The target is a universal stress protein from Kineosporia.

Target sequence: MSTNAGAPVVRPRIVVGVDGSEPSREALRWAVRQAGLVTGDVVPQIQAVIVWDFPAPYGFGAPPLPGWNAQEVARGVIDQALSETFGENVPGNLVPVVREGSAAQVLIGLSEGALMTVVGSRGHGGFTGMLIGSVSAKVAEHAHSPVLVVHGDQDRRPDAA

Starting binder sequence: MSKEKKEKIKKELKKAIKEAEKKDGSVPPNPKLSADIIAKYIKKNKASFNEILSIFLFVLQQQ

Here is the predicted structure of the unmutated complex.
Amino acid sequence: MSTNAGAPVVRPRIVVGVDGSEPSREALRWAVRQAGLVTGDVVPQIQAVIVWDFPAPYGFGAPPLPGWNAQEVARGVIDQALSETFGENVPGNLVPVVREGSAAQVLIGLSEGALMTVVGSRGHGGFTGMLIGSVSAKVAEHAHSPVLVVHGDQDRRPDAA
Amino acid sequence: MSKEKKEKIKKELKKAIKEAEKKDGSVPPNPKLSADIIAKYIKKNKASFNEILSIFLFVLQQQ
Repeated sequence: MSTNAGAPVVRPRIVVGVDGSEPSREALRWAVRQAGLVTGDVVPQIQAVIVWDFPAPYGFGAPPLPGWNAQEVARGVIDQALSETFGENVPGNLVPVVREGSAAQVLIGLSEGALMTVVGSRGHGGFTGMLIGSVSAKVAEHAHSPVLVVHGDQDRRPDAA
Repeated sequence: MSKEKKEKIKKELKKAIKEAEKKDGSVPPNPKLSADIIAKYIKKNKASFNEILSIFLFVLQQQ
């Protein structure tokens, strides 16, 4: 670090929303590709974010489940998504992040200061690959970074290799 | 998610939990077992994490 008052370089971040779905696994692949395109001395960190929430039916007056650890469950789910996406070759610049709350609000908040926020087009509902889900739509509308919306595996080509 | 799809997923999750218990005696709330089941049913049903999580928790409370 120089003796000057200049601030150290902040590591660039790419935020990726992960919910275990195929579009979110494709979002992970795109985030890695985008990180590889960033030039400079510092490789961007990829924050792979899973957000857990007790659904509204369980949020009021729901008894606690003895021994339940939602953070550990969510971590297991994202770890499995990473393993399914990358096998044994999970990039060293990718870190899993587990948060509680509204997925849209958490991702919008994390987008502040990020290079970009990457989301799958949908987590699923009733249509095959054509509908943008409510989380992705809210992130695209309200994020504080550019948003890349990634569709699932309809005609996905392998990576650019 | 339709009521019919939710009911199908509930039945499948109940069966998966019982099979896991018989196989190795593990029961929810074991986090690793729960994550494995939830991740499997996200893929199988093309559903989001929170959709499967909510149904999974509902099943646990009914048992």

All the structures and binding effects described here come from computation, and none from measurement.

## Lengthening an amide at position 50

What happens when Asn50, in the binder's third helix, grows by one carbon? With N50Q, the modelled interface improves. Asn50 hydrogen-bonds to the backbone of the target's Val51 and Asp53, on a strand. Gln50 keeps only the bond to Asp53 but also packs against that residue, so the longer side chain may lie more comfortably along the strand. This variant becomes the template, the best design so far, on which further swaps are made.

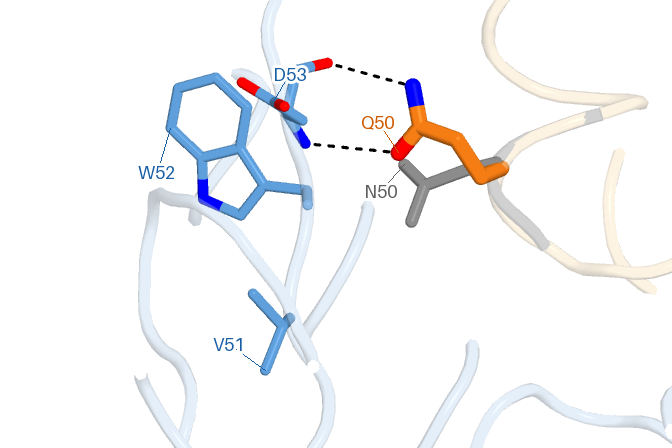
N50Q beside the target's Val51, Trp52 and Asp53, with the old side chain in gray, the new one in orange and target residues in blue. Only one of the repeated predictions is pictured each time, with dashes for its possible hydrogen bonds; a bond that most other predictions lack is treated as absent in the text.

## Arginine at position 46

Does it matter which positive residue sits in the loop before the binder's third helix? K46R is predicted to be harmless, though no help. Lys46 only grazes the target's His124, and Arg46 finds no lasting partner, so there seems little to gain or lose. The template keeps lysine.

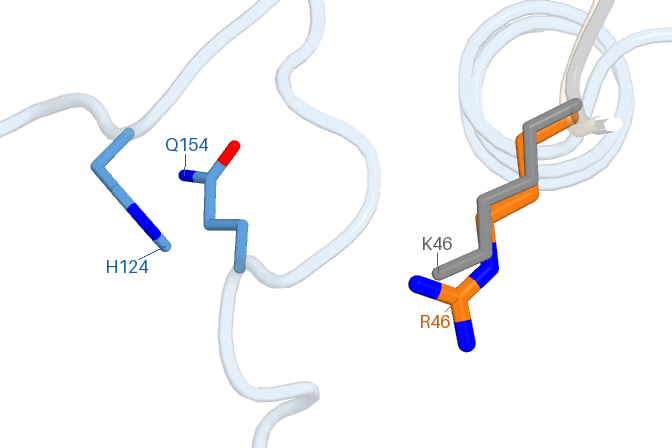
K46R with the target's His124 and Gln154.

## Arginine at position 49

Can arginine stand in for Phe49 in the binder's third helix? F49R is predicted to be highly damaging. Phe49 nestles among the target's Asp19, Ile50, Val51, Trp52, Ala74 and Val77, and its backbone hydrogen-bonds to that of Asp19. Arg49 still touches Asp19, Ile50 and Trp52 and bonds to the Val51 backbone, but it loses the bond to Asp19 and the packing on Ala74 and Val77. A flexible, charged chain is probably a poor filling for this largely hydrophobic pocket.

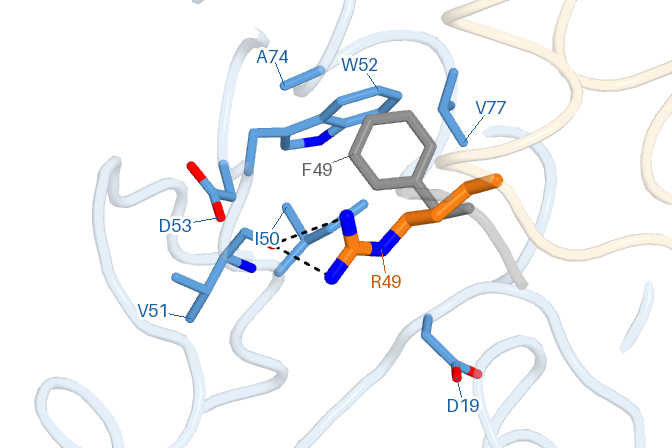
F49R among the target's Asp19, Ile50, Val51, Trp52, Asp53, Ala74 and Val77.

## Lysine at position 58

Would a charge fare differently in place of Phe58, further along the same binder helix? F58K is predicted to be tolerated, with no real change. Neither side chain makes steady contact with the target, which likely explains why this phenylalanine is dispensable. The binder's Ser48 comes to rest on the target's Asp19, without evident benefit, and the template stands.

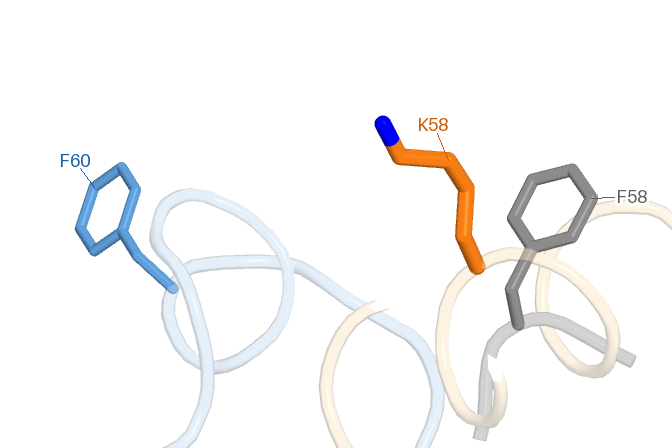
F58K with the target's Phe60.

## Isoleucine at position 49

Is a hydrophobic side chain all that binder position 49 needs? The F49I variant is expected to be a much weaker binder. Ile49 packs on the target's Asp19, Ile50 and Trp52, but gives up Val51, Ala74, Val77 and the backbone bond to Asp19. Short and branched, it apparently cannot span the pocket as the ring does. New contacts elsewhere, including the binder's Leu53 with the target's Phe54, do not make up the loss.

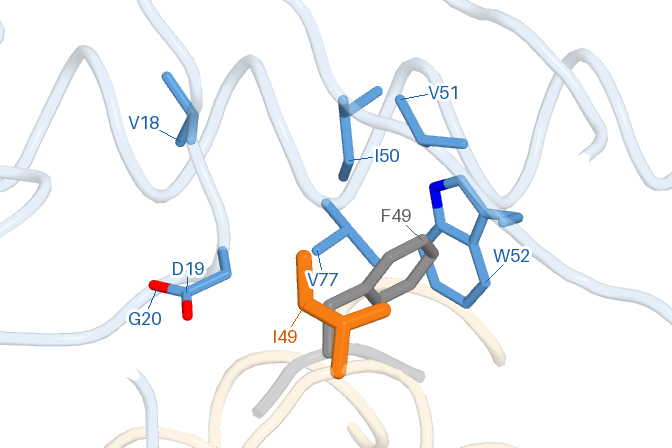
F49I among the target's Val18, Asp19, Gly20, Ile50, Val51, Trp52 and Val77.

## Valine at position 60

How does a smaller side chain do near the end of the binder's third helix? The modelled interface deteriorates with L60V. In the template, Leu60 lies against Trp68, in a target loop, whereas Val60 touches Leu65 instead. The binder also gains contacts from Pro29 to the target's Gly67 and from Phe58 to the target's Tyr58. These seem to be worth less than leucine's fit against the broad tryptophan ring.

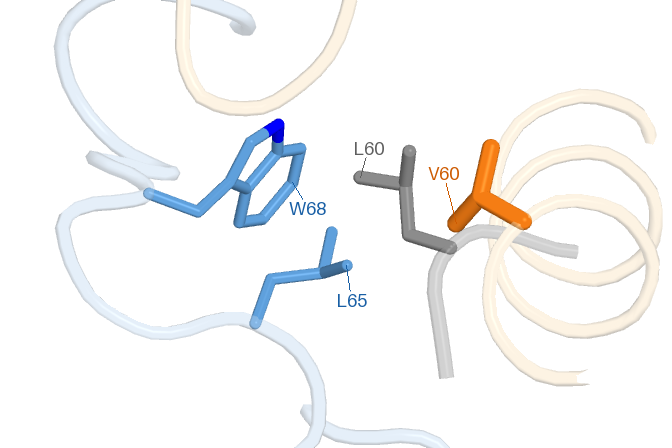
L60V with the target's Leu65 and Trp68.

## Serine at position 49

And if the binder's Phe49 shrinks to a small polar residue? F49S is predicted to be harmful, though less so than arginine or isoleucine. Serine loses most of the pocket packing, yet it touches and hydrogen-bonds to the target's Trp52 and preserves the backbone bond to Asp19. Keeping that bond may soften the loss. So may new packing of the binder's Leu53 and Leu57 on the target's Phe54 and Tyr58, respectively. Phe49 stays.

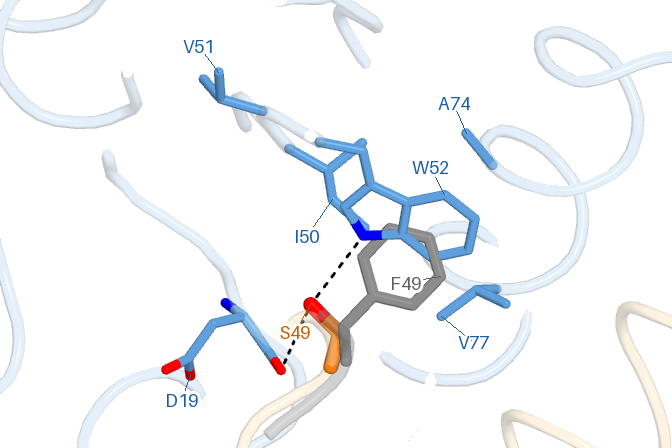
F49S among the target's Asp19, Ile50, Val51, Trp52, Ala74 and Val77.

## Lysine at position 42

Can the binder's second helix carry a positive charge in place of Ile42? I42K is predicted to be severely damaging. Ile42 rests on the target's Gly20 and Ser21, where glycine's lack of a side chain lets a compact nonpolar group approach the backbone. With lysine, the binder cannot be placed reliably, so its contacts cannot be read. One possibility is that a charge is costly in such close quarters.

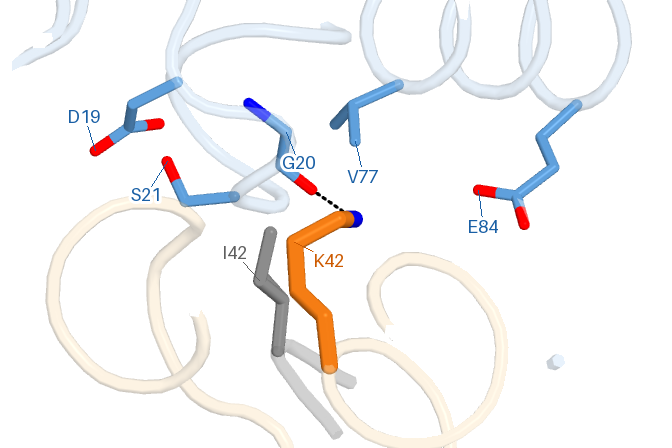
I42K near the target's Asp19, Gly20, Ser21, Val77 and Glu84.

## Phenylalanine at position 57

Does an aromatic ring offer more than Leu57 in the binder's third helix? With L57F, the modelled interface is about as good as before. Leucine packs on the target's Pro55 and Trp68. Phenylalanine keeps Trp68 and trades Pro55 for Phe54 and Leu65. This looks like an even exchange of hydrophobic surface, and the template retains leucine.

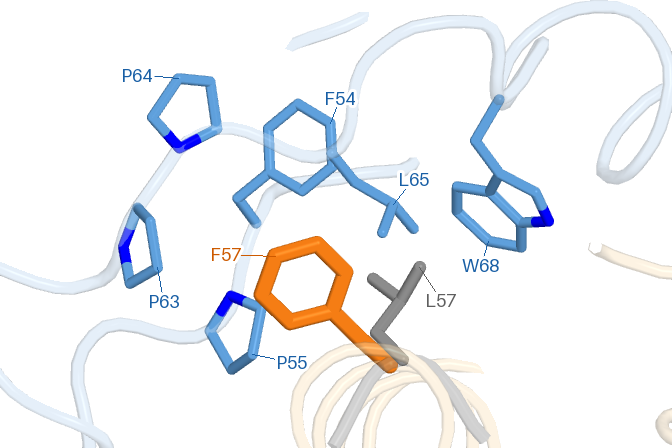
L57F among the target's Phe54, Pro55, Pro63, Pro64, Leu65 and Trp68.

## Asparagine at position 36

Does Asp36, in the binder's second helix, need its negative charge? D36N is predicted to be harmless, without being an advance. Both aspartate and asparagine hydrogen-bond to Gln80 on a target helix. Because that partner is a neutral amide, a neutral side chain of similar shape can plausibly serve just as well. The template is unchanged.

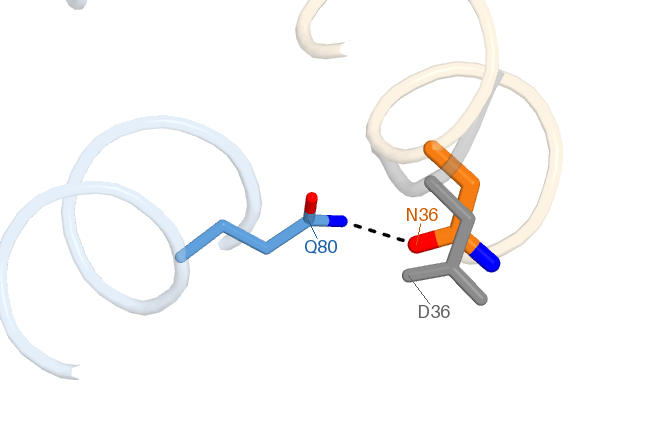
D36N with the target's Gln80.

## Arginine at position 57

Must binder position 57 be hydrophobic at all? The L57R variant is expected to bind about as well as the template, and does not replace it. Arginine leaves the target's Pro55 and Trp68, packs on Phe54 and Leu65, and hydrogen-bonds to the backbone of Pro63. The binder's Leu53 also picks up Phe54. This target loop seems to offer alternative footholds, accepting arginine's carbon chain while giving its polar tip a partner.

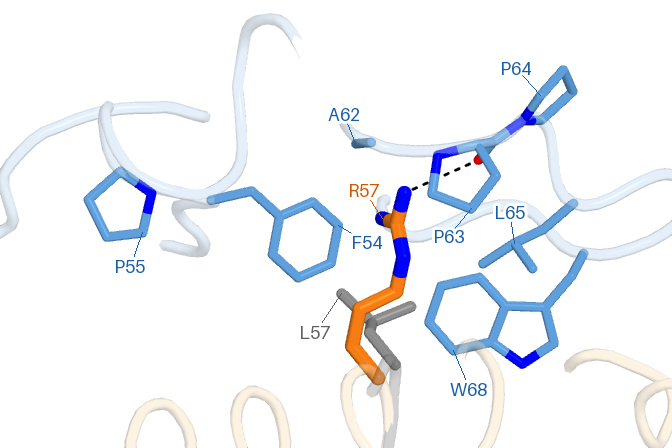
L57R among the target's Phe54, Pro55, Ala62, Pro63, Pro64, Leu65 and Trp68.

## Glutamine at position 60

Can a polar residue take over from the binder's Leu60? L60Q is predicted to be harmful. The packing against the target's Trp68 disappears, and Gln60 settles on nothing else. An amide is probably better satisfied in water than on the tryptophan ring. As with valine, losing this contact goes with a poorer result.

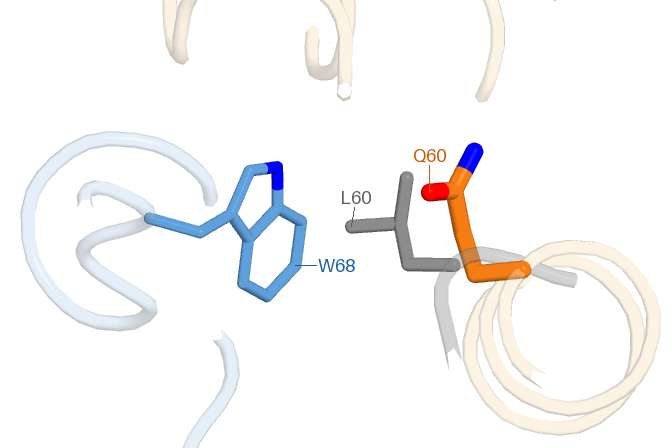
L60Q with the target's Trp68.

## Glutamate at position 42

What about a negative charge in place of the binder's Ile42? The modelled interface deteriorates sharply with I42E. Glu42 loses the target's Gly20 and Ser21, holds no other steady contact, and the binder shifts on the target. Since both charges fare badly, the likely need here is an uncharged side chain that packs closely.

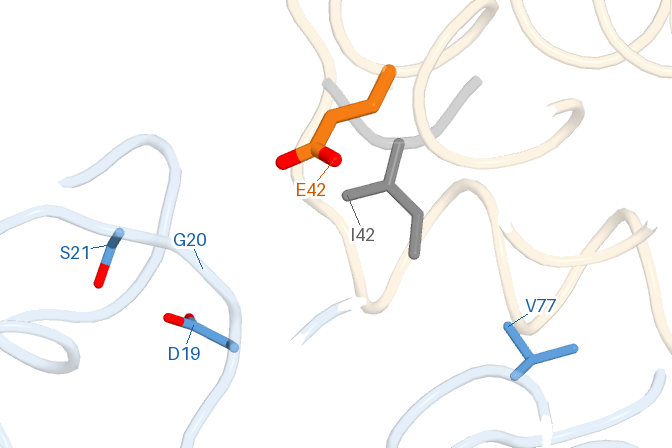
I42E near the target's Asp19, Gly20, Ser21 and Val77.

## Glutamine at position 35

What does a longer side chain do in place of Ala35, in the binder's second helix? The A35Q variant is expected to be a far weaker binder. Alanine's methyl group fits against Val73 and Gly76 on a target helix, while glutamine touches only Gly76. Small residues facing each other let helices pack tightly, and glutamine probably crowds that junction.

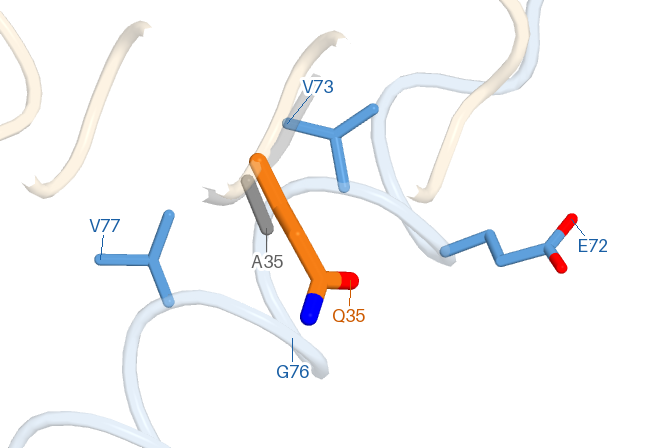
A35Q beside the target's Glu72, Val73, Gly76 and Val77.

## Phenylalanine at position 60

Would a larger hydrophobic residue suit binder position 60? L60F is predicted to be damaging. Like valine, phenylalanine touches the target's Leu65 instead of Trp68. The binder's Ser48 and Ser54 gain contacts with the target's Asp19 and Pro55, respectively, but these do not compensate. Smaller, larger and polar replacements all lose Trp68, suggesting that leucine's shape matters as well as its hydrophobicity.

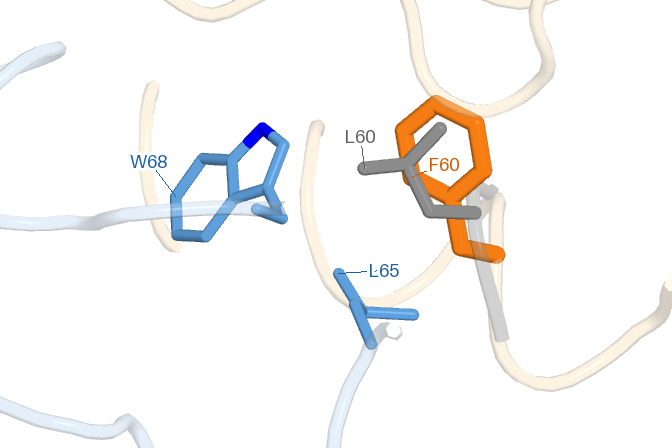
L60F with the target's Leu65 and Trp68.

## Serine at position 61

How much rides on Gln61, close to the binder's C-terminus? Q61S is predicted to be tolerated, neither helping nor hurting. Glutamine merely brushes the target's Pro64, and serine has no steady contact. So faint a touch presumably contributes little, and the template stays as it is.

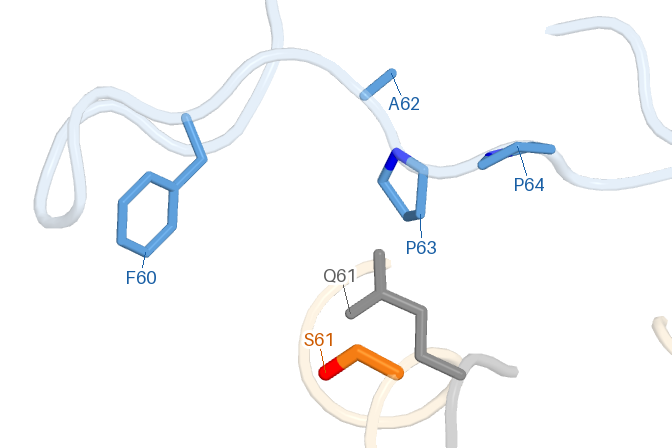
Q61S near the target's Phe60, Ala62, Pro63 and Pro64.

## Methionine at position 49

Can a long, pliable, nonpolar chain imitate the binder's Phe49? With F49M, the modelled interface deteriorates markedly. Met49 reaches the target's Ile50, Trp52 and Ala74, but misses Val51 and Val77 and loses both the packing and the backbone bond with Asp19. Every replacement that breaks this bond is predicted to be very harmful, while serine, which keeps it, costs less. Phenylalanine may excel because it fills the pocket with its backbone still in place.

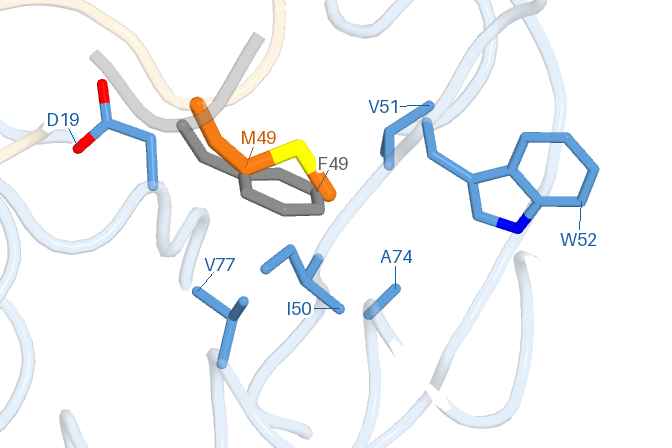
F49M among the target's Asp19, Ile50, Val51, Trp52, Ala74 and Val77.

## Lysine at position 39

Ala39, a turn beyond Ala35 in the binder, only just reaches the target's Gln80, so what does a longer residue do there? A39K is predicted to be very harmful. Lys39 does pack on Gln80, but the binder's neighbouring Ile38 loses the target's Val77. Fresh contacts from the binder's Pro28, Pro31 and Ser48 do not offset the damage. Lysine may prop the helices apart, sacrificing hydrophobic packing for a less useful contact.

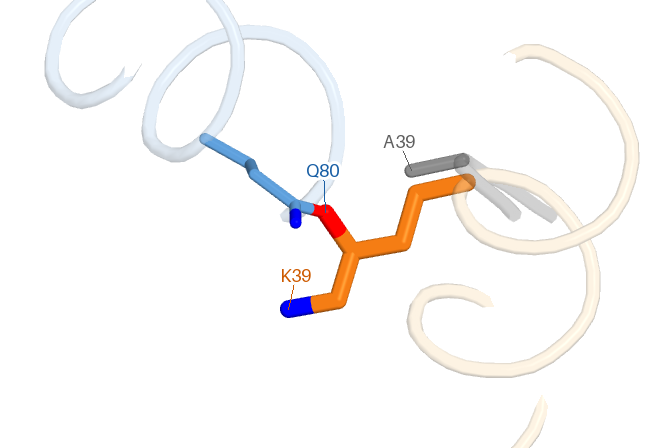
A39K with the target's Gln80.

## Proline at position 54

What does proline do in place of Ser54, within the binder's third helix? S54P is predicted to be advantageous, and this variant becomes the template. Ser54 has no steady target contact, and Pro54 only skims the target's Pro55. Meanwhile, the binder's Ser48 packs on the target's Asp19, and its Gln50 leaves the target's Asp53 to hydrogen-bond with the Val51 backbone. These contacts do not clearly explain the gain. Proline restricts the backbone and often bends a helix, which might seat this one better.

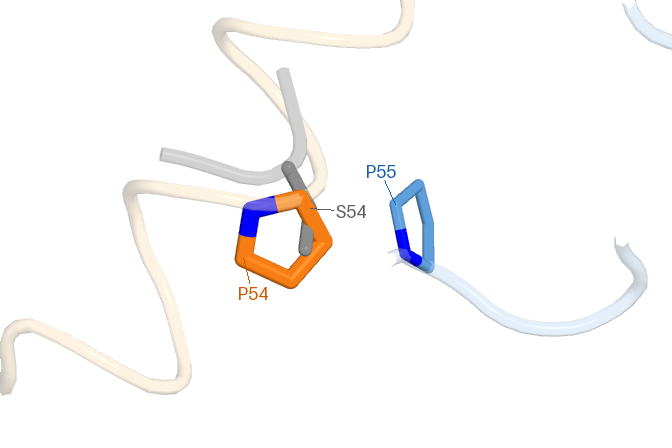
S54P with the target's Pro55.

## What this target wants

The best design overall carries N50Q/S54P. Its interface is modelled with confidence, and it is expected to be a much stronger binder than the starting design.

Final binder sequence: MSKEKKEKIKKELKKAIKEAEKKDGSVPPNPKLSADIIAKYIKKNKASFQEILPIFLFVLQQQ

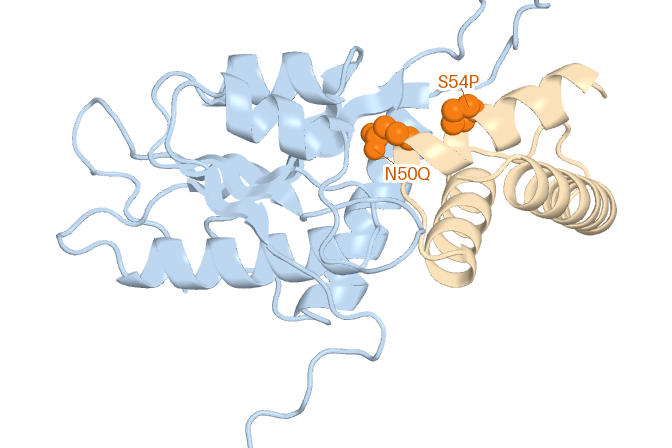
The whole final complex, with the target in pale blue, the binder in pale orange and the side chains changed by N50Q/S54P as orange spheres.

Above all, the predictions favor phenylalanine at binder position 49, filling the pocket between the target's Trp52 strand and Val77 helix while bonding to the Asp19 backbone. Beside it, they prefer glutamine to asparagine at 50, along the target's strand, and proline to serine at 54.

On the binder's second helix, they favor alanine at 35 and 39, facing the target's Val73, Gly76 and Gln80, and isoleucine at 42, against Gly20. The binder's Ile38 packs on the target's Val77 and its Lys43 forms a salt bridge with Glu84, though neither is tested by a swap.

The target's Trp68 gathers the binder's Pro28, Leu53, Phe56, Leu57 and Leu60, and leucine is the preferred residue at 60. Binder position 57 also accepts phenylalanine or arginine, 36 accepts asparagine, and the peripheral 46, 58 and 61 tolerate the swaps tried.

The predictions argue against replacing the binder's Phe49 or Leu60, even with other hydrophobic residues, against a charge at 42, and against long polar side chains at 35 and 39, where binder and target helices meet.